# Shaping a minibinder against osmotically inducible protein C

The starting design is a 70-residue minibinder that rests two helices and a C-terminal tail against a mostly helical surface of its target, osmotically inducible protein C.

Target sequence: MKATIDWTGNASFKATSGSGHSVQLDGPPDHGGQNLGPRPMEMLLMGLGGCSAFDVMSILKKSRQDVTTCHAELEAERADAVPAVFTRIHLHFVVTGKNLKENLVKRAVSLSAEKYCSASIMLEKAGVEISHTYEVHEAE

Starting design: QSARERREEDIFTILLDKHSPLALRADEIRRQARARGLGERDKDAMRRIRALEKMMSVYERMMAAMLNLQ

In silico complex, binder last:
């Protein structure tokens, strides 16, 4: 897996993945940025959310759950220090579908966050406290 | 849906059905240890949880082989 990062002026960077996709990174105005893109640490948080949701959907589809939407909300705390590392991250999943079995959604979220998500496992090994919750809703 | 896909979903369901009661039991043991004010200091509870997790890991690896994980 490869990526390139190119400084584009001030606190702005162009990040390009080995798969050929680009994202602008930027800083907040009070740290020399213009708020033109996510912060580097926000990209890690978005990567965790995406990795976990991918696993949840793979498990639910494999177990024949008729999911219509899968939504994840992440909240992170950072150390009051330099470096300001992640200390705690909570993932909240909201899954909507037809005739969903709540126990299967619970298992999918737990299996993703605790066993399968590469990002979750890596952060937890680094000392980040990771927690998860879920909601299940019936589709109209 | 192919016959292969249906067979894989059937196998996955069996694996998850074997895994789920072990996970539920581990969750309950954790809740009881917390209610007693010990949490992870409850050595007997932690021993039982680790035994359950060892059994669960077989099913977890078999399920992982059937998933497209990132």
């Amino acid at each position: 897996m490869k990526a390139t990062i190119d400084w584009t002026g001030n606190a702005s960077f162009k990040a390009t993945s080995g798969s050929g996709h680009s994202v602008q990174l930027d800083g907040p105005p009070d740290h020399g940025g213009q708020n033109l893109g996510p912060r580097p640490m926000e990209m890690l948080l978005m990567g965790l959310g995406g990795c976990s949701a991918f696993d949840v959907m793979s498990i639910l589809k494999k177990s024949r759950q008729d999911v219509t939407t899968c939504h994840a909300e992440l909240e992170a705390e950072r150390a009051d220090a330099v470096p300001a590392v992640f200390t705690r991250i909570h993932l909240h999943f909201v899954v909507t579908g037809k005739n969903l079995k709540e126990n299967l959604v619970k298992r999918a979220v737990s299996l993703s966050a605790e066993k399968y998500c590469s990002a979750s496992i890596m952060l937890e090994k680094a000392g980040v406290e990771i927690s998860h919750t879920y909601e299940v809703h019936e589709a109209e | 849906q192919s016959a292969r896909e249906r067979r894989e979903e059937d196998i996955f369901t069996i694996l998850l059905d074997k895994h789920s009661p072990l996970a539920l039991r581990a969750d309950e043991i954790r809740r009881q240890a917390r209610a007693r004010g010990l949490g992870e200091r409850d050595k007997d509870a932690m021993r039982r949880i680790r035994a359950l997790e060892k059994m669960m890991s077989v099913y977890e690896r078999m399920m992982a082989a059937m998933l497209n994980l990132q």

The binder's first helix runs from the target's Arg64 past Ile59 to Leu111. Its second helix meets the target's Lys115 and Tyr116, and its tail reaches target Phe54. All structures are computed, and each mutation's effect is inferred from how a model rates the interface, with nothing measured.

Each design mutates the current lead, the best binder so far, which is initially the starting design.

## The tail and the helix faces

What does L69K do in the tail?

Result: Predicted binding is reduced. Leu69 lies against the target's Asp55 and Tyr116, and with lysine the binder cannot be placed reliably. A possible charge pair with Asp55 apparently does not replace nonpolar packing.

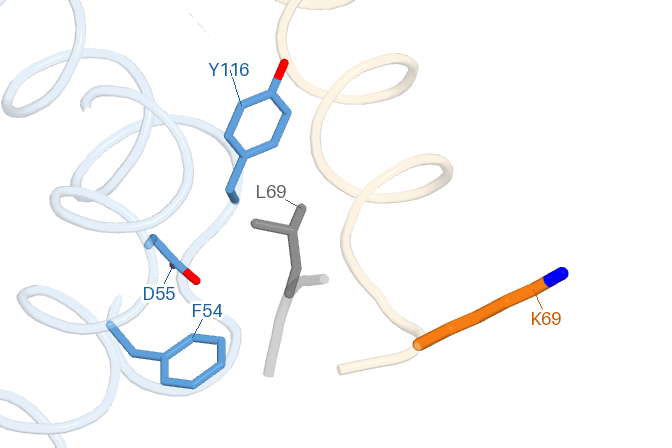
L69K overlaid on the earlier pose, with the old side chain gray, the new one orange and target Phe54, Asp55 and Tyr116 blue. Here and below, any dashes link polar atoms that lie close in one sampled model; the description keeps to bonds found in a majority of the models.

How does L16Q/A64Y, one mutation per helix, fare?

Result: It ranks far lower. Leu16 rests on the target's Leu104 and Arg107, and Ala64 on its Tyr116; the mutant's position is uncertain. Added polarity, added bulk or both could be responsible.

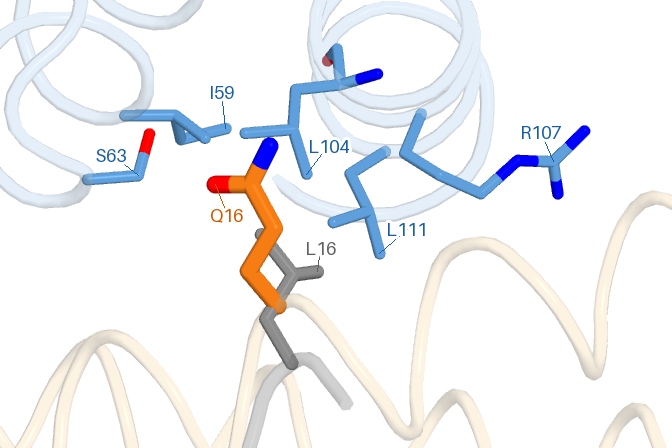
L16Q overlaid on the earlier pose, with target Ile59, Ser63, Leu104, Arg107 and Leu111.

What about A23Y/A64D, also spanning both helices?

Result: The pair is predicted to weaken binding. Ala23 only grazes target Arg107, whereas Tyr23 packs there and hydrogen-bonds to target Ser110 and Glu114. However, Asp64 scarcely reaches target Tyr116, and the binder's Leu16 and His19 come off target Leu104 and Leu111. The lost packing may outweigh the new bonds.

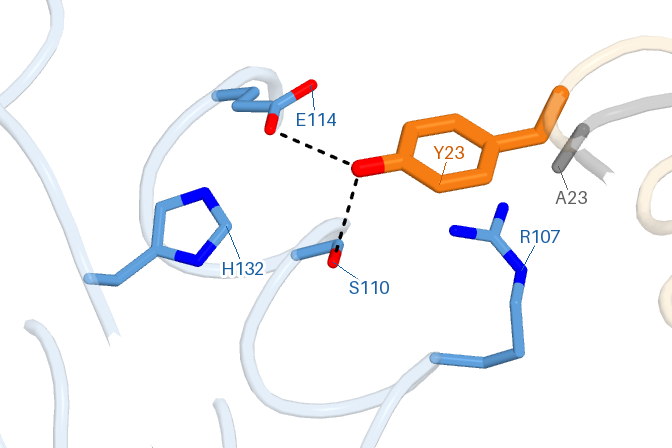
A23Y with target Arg107, Ser110, Glu114 and His132.

What follows from F12N in the first helix?

Result: Predicted binding is much weaker. The Phe12 ring sits against the target's Ile59, Lys62 and Ser63. Small, polar asparagine presumably cannot cover this patch, and no dependable complex emerges.

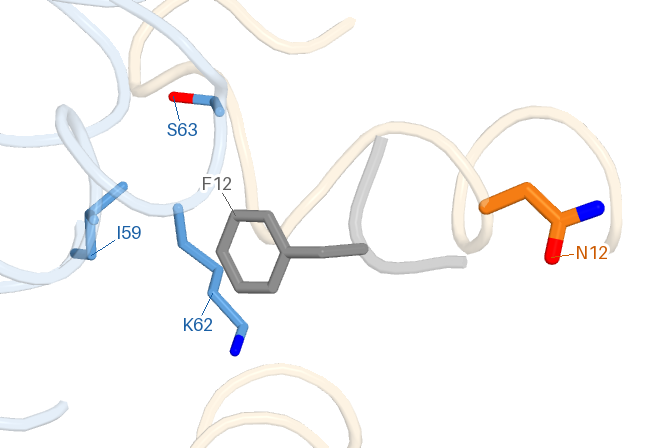
F12N overlaid on the earlier pose, with target Ile59, Lys62 and Ser63.

How does the tail respond to L69F?

Result: The mutation is predicted to be tolerated, and the current lead stays. Phenylalanine keeps leucine's contacts with target Asp55 and Tyr116. Together with L69K, this suggests that nonpolar character matters more here than exact shape.

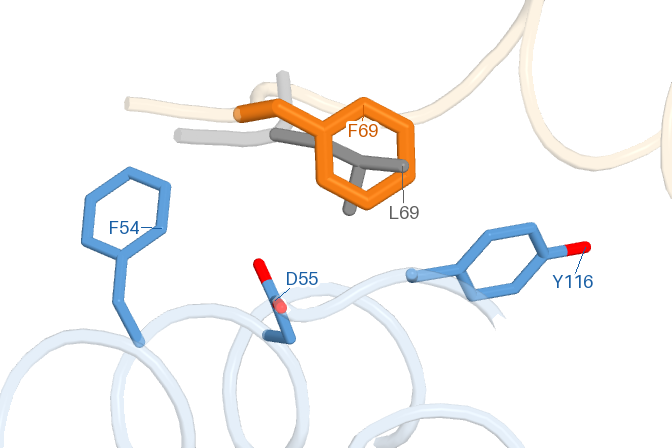
L69F with target Phe54, Asp55 and Tyr116.

## The second helix and the polar contacts

What happens with E60Y/N68Y?

Result: It is predicted to be very damaging. Glu60, in the second helix, lies along target Leu111 and Lys115 and makes a backbone hydrogen bond with target Tyr116, while the tail's Asn68 just brushes target Phe54 and Ser58. The mutant has no clear placement, and either tyrosine could be the cause.

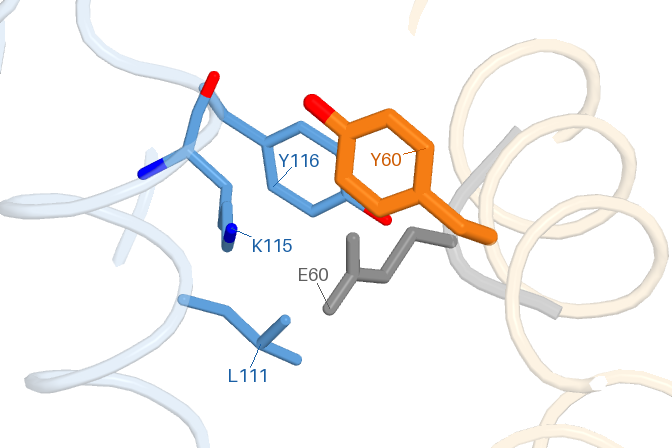
E60Y with target Leu111, Lys115 and Tyr116.

Where does F12E/E60M rank?

Result: Far lower, with no settled binding mode. Glutamate puts charge where Phe12 covered target Ile59, and methionine removes the acid beside target Lys115. Judging by F12N, losing the ring could suffice.

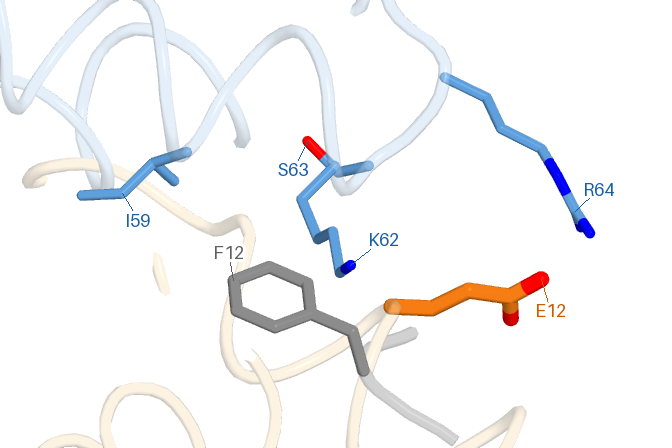
F12E overlaid on the earlier pose, with target Ile59, Lys62, Ser63 and Arg64.

What does M63I do in the second helix?

Result: Predicted binding is essentially unchanged, so Met63 stays. Methionine skims target Leu111 and Tyr116. Isoleucine packs against Tyr116 and binder Glu60 gains a salt bridge to target Lys115, but binder Leu67 leaves Tyr116, perhaps an even trade.

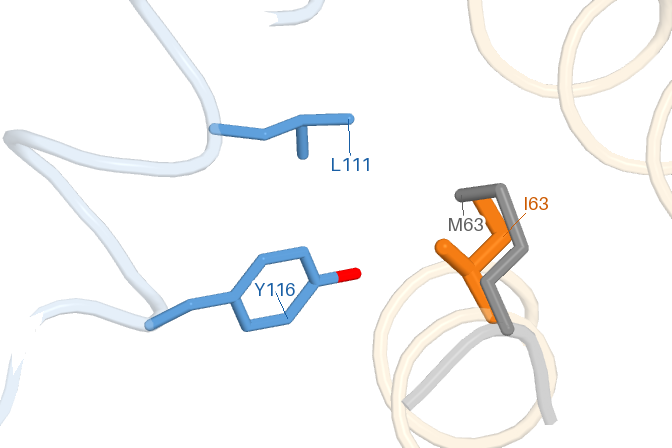
M63I with target Leu111 and Tyr116.

How does the first helix take F12S/D27Y?

Result: Predicted binding is sharply reduced, and the pose is unresolved. Asp27 hardly meets target Arg107, so losing Phe12's packing is the likelier cause, though this design cannot separate the two.

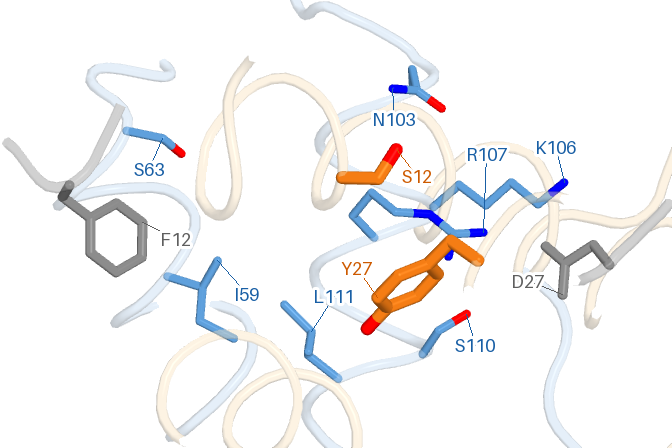
F12S/D27Y overlaid on the earlier pose, with target Ile59, Ser63, Asn103, Lys106, Arg107, Ser110 and Leu111.

What comes of E9F/E60N?

Result: This design ranks far lower and cannot be docked with confidence. Glu9 in the first helix packs and forms a salt bridge with target Arg64, and Glu60 adjoins target Lys115. Removing both acids plausibly spoils the match to a basic surface.

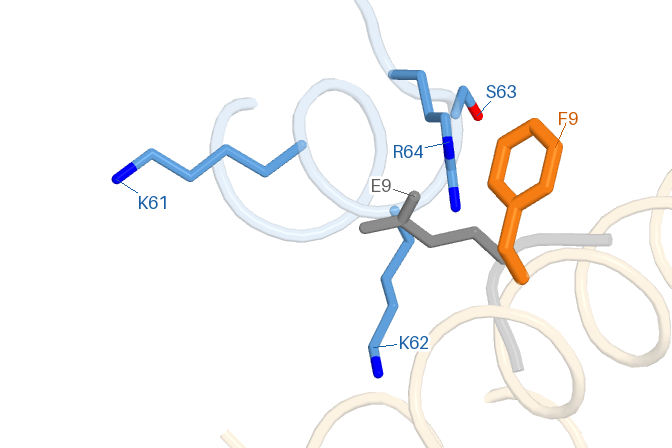
E9F with target Lys61, Lys62, Ser63 and Arg64.

And D27Q/Q70F?

Result: Predicted binding is weaker. Asp27 is marginal to the interface, while the terminal Gln70 leans on target Phe54 and makes a backbone hydrogen bond with target Ser118. The mutant's placement is too uncertain for its contacts to explain the drop.

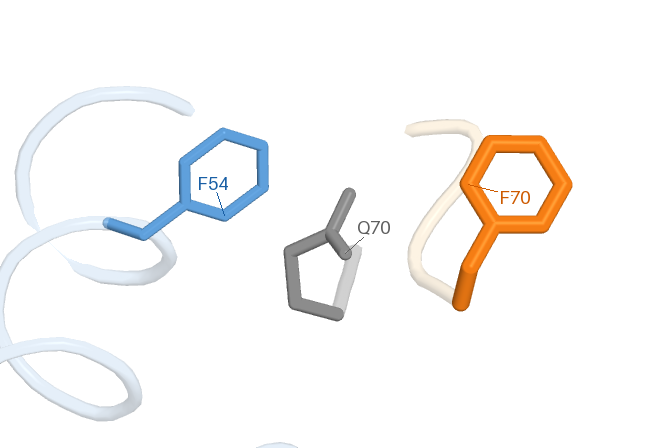
Q70F with target Phe54.

## Around the target's Lys62 and Arg64

What is the effect of D10F in the first helix?

Result: It ranks about level and is not kept. Asp10's salt bridge to target Arg64 gives way to a glancing contact, suggesting that this bridge is dispensable.

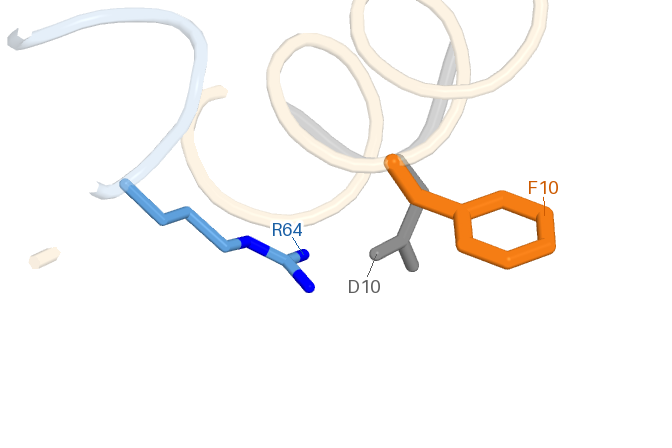
D10F with target Arg64.

How does E8A/E60I compare?

Result: The pair is predicted to be damaging, leaving the pose in doubt. Alanine cannot form Glu8's salt bridge to target Lys62, and isoleucine offers no charge to target Lys115. Either loss may matter.

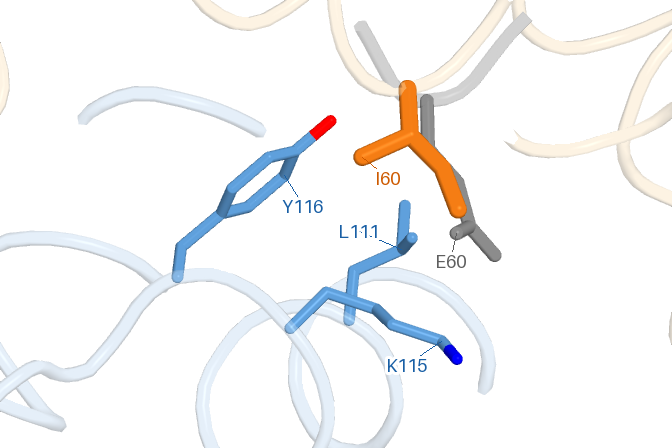
E60I with target Leu111, Lys115 and Tyr116.

What does D10Q change?

Result: Predicted binding is about the same, and Asp10 remains. Gln10 finds no lasting partner, and binder Arg6 loses its backbone hydrogen bond to target Arg64. Binder Glu9 may be enough to pair with that arginine.

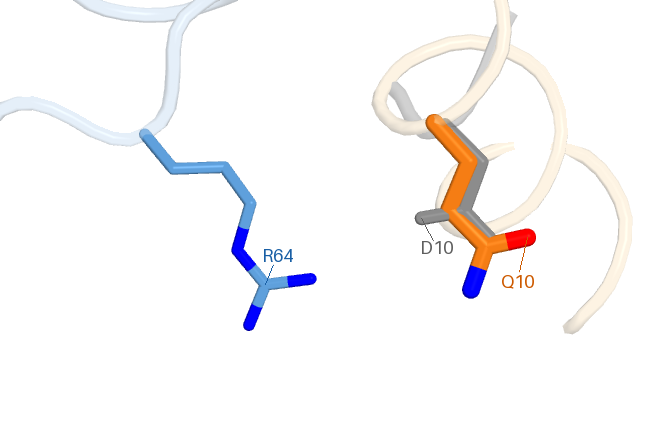
D10Q with target Arg64.

Where does F12T place?

Result: It ranks lower, though by less than F12N, and lacks a reliable pose. Threonine's methyl group may replace a little of the ring's nonpolar surface near target Ile59.

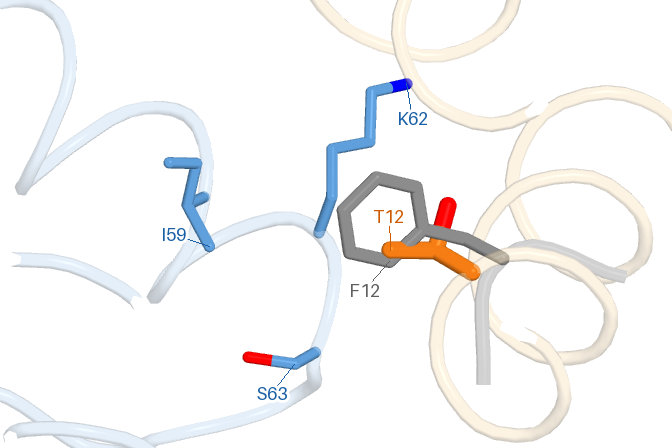
F12T with target Ile59, Lys62 and Ser63.

How does the first helix respond to T13I/D27E?

Result: Predicted binding is improved, and this becomes the current lead. Thr13 has no consistent contact, whereas Ile13 packs against target Ser63 and Arg64. Glu27 loses aspartate's faint touch on target Arg107. Elsewhere, binder Glu60 gains a salt bridge to target Lys115, and His19 slips off target Leu111. Extra packing beside Phe12 is a plausible cause, but neither mutation is tested alone.

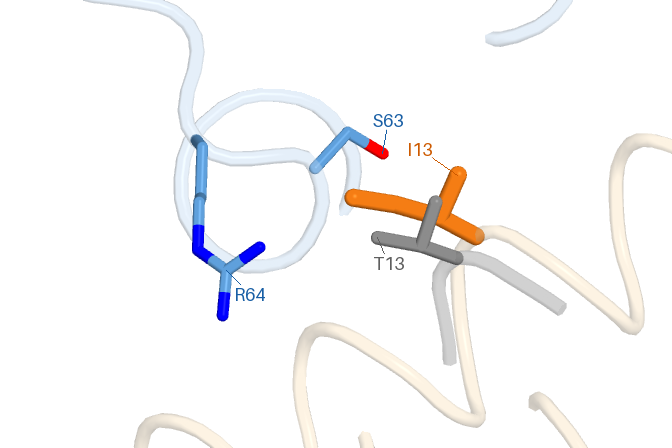
T13I with target Ser63 and Arg64.

## From the target's Arg107 to Tyr116

What does S20E do in the first helix?

Result: It is predicted to strengthen binding and is carried forward. Ser20 touches and hydrogen-bonds to target Arg107; glutamate forms a salt bridge instead, probably a better match for that charge. Binder Glu27 also pairs with Arg107, and Phe12 and Glu60 pick up packing on target Ser63 and Leu111, while binder Asn68 loses a backbone hydrogen bond to target Ser58.

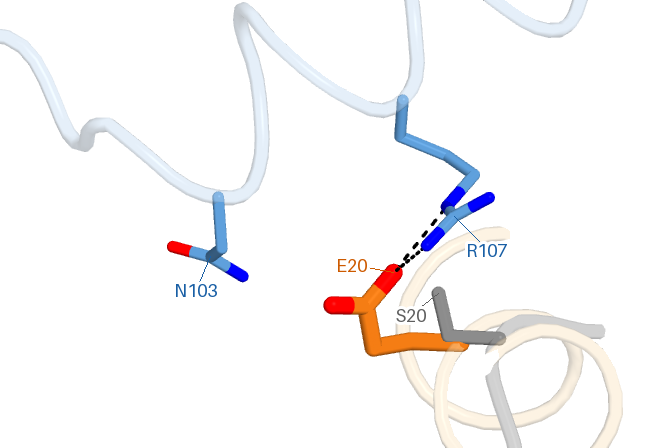
S20E with target Asn103 and Arg107.

What about H19Y next door?

Result: The mutation is predicted to be advantageous and joins the current lead. His19, back against target Leu111 in the preceding design, gives way to a tyrosine spanning target Arg107 and Leu111. The larger ring seems to more than offset binder Glu60's lost packing on Leu111.

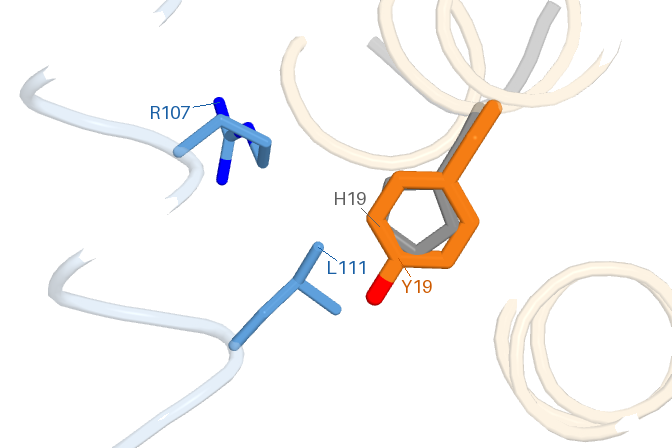
H19Y with target Arg107 and Leu111.

How does A64W/L67Q fare where the second helix meets the tail?

Result: It ranks far lower and is dropped. Trp64 still contacts target Tyr116, but Gln67 trades leucine's packing across target Ser58, Ile59, Lys62 and Tyr116 for a hydrogen bond to Ser58. That trade is the likelier cause, although tryptophan's bulk may contribute.

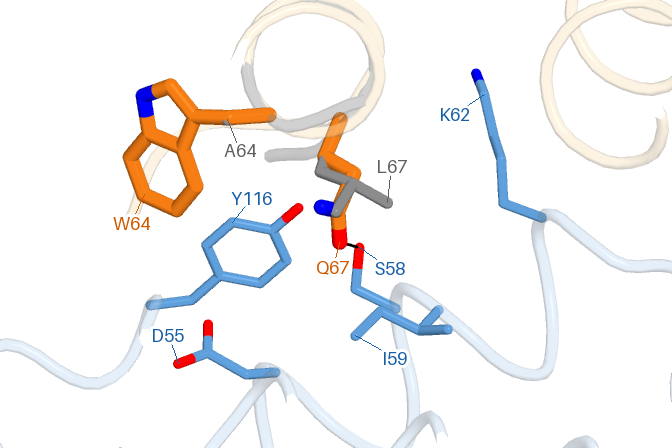
A64W/L67Q with target Asp55, Ser58, Ile59, Lys62 and Tyr116.

## The whole interface

The best design carries T13I/H19Y/S20E/D27E, and its predicted binding is far stronger than the start's, with a confidently modelled interface.

Final design: QSARERREEDIFIILLDKYEPLALRAEEIRRQARARGLGERDKDAMRRIRALEKMMSVYERMMAAMLNLQ

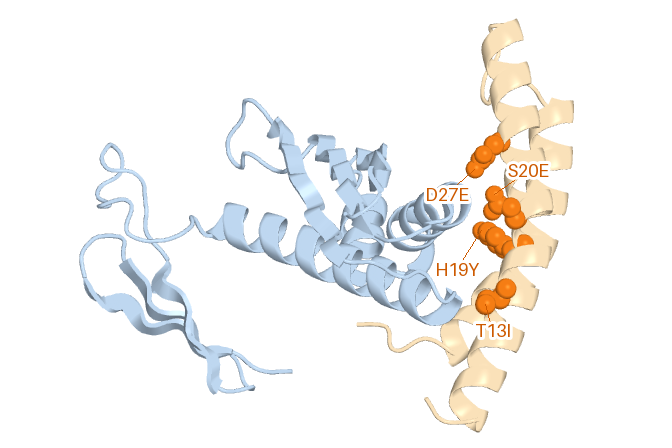
The final complex, with the target pale blue, the binder pale orange and side chains that differ from the start as orange spheres.

The predictions favor nonpolar packing bordered by acids. On the binder's first helix, that means Phe12 and Ile13 over the target's Ile59 to Arg64 stretch, Leu16 on its Leu104, and Tyr19 across its Arg107 and Leu111. Around target Tyr116, they favor a small Ala64, a nonpolar Leu67, and leucine or phenylalanine at 69. Among the binder's acids, Glu20 pairs with target Arg107, Glu27 with Lys106 and Arg107, Glu60 with Lys115, Glu8 with Lys62 and Glu9 with Arg64. Binder positions 10 and 63 allow some latitude.

The clearest things to avoid are a small polar residue at 12 and lysine at 69. Designs replacing Leu16, Glu60, Ala64 or Leu67 also rank lower, but each carries a second mutation, so the case for keeping those residues is less direct.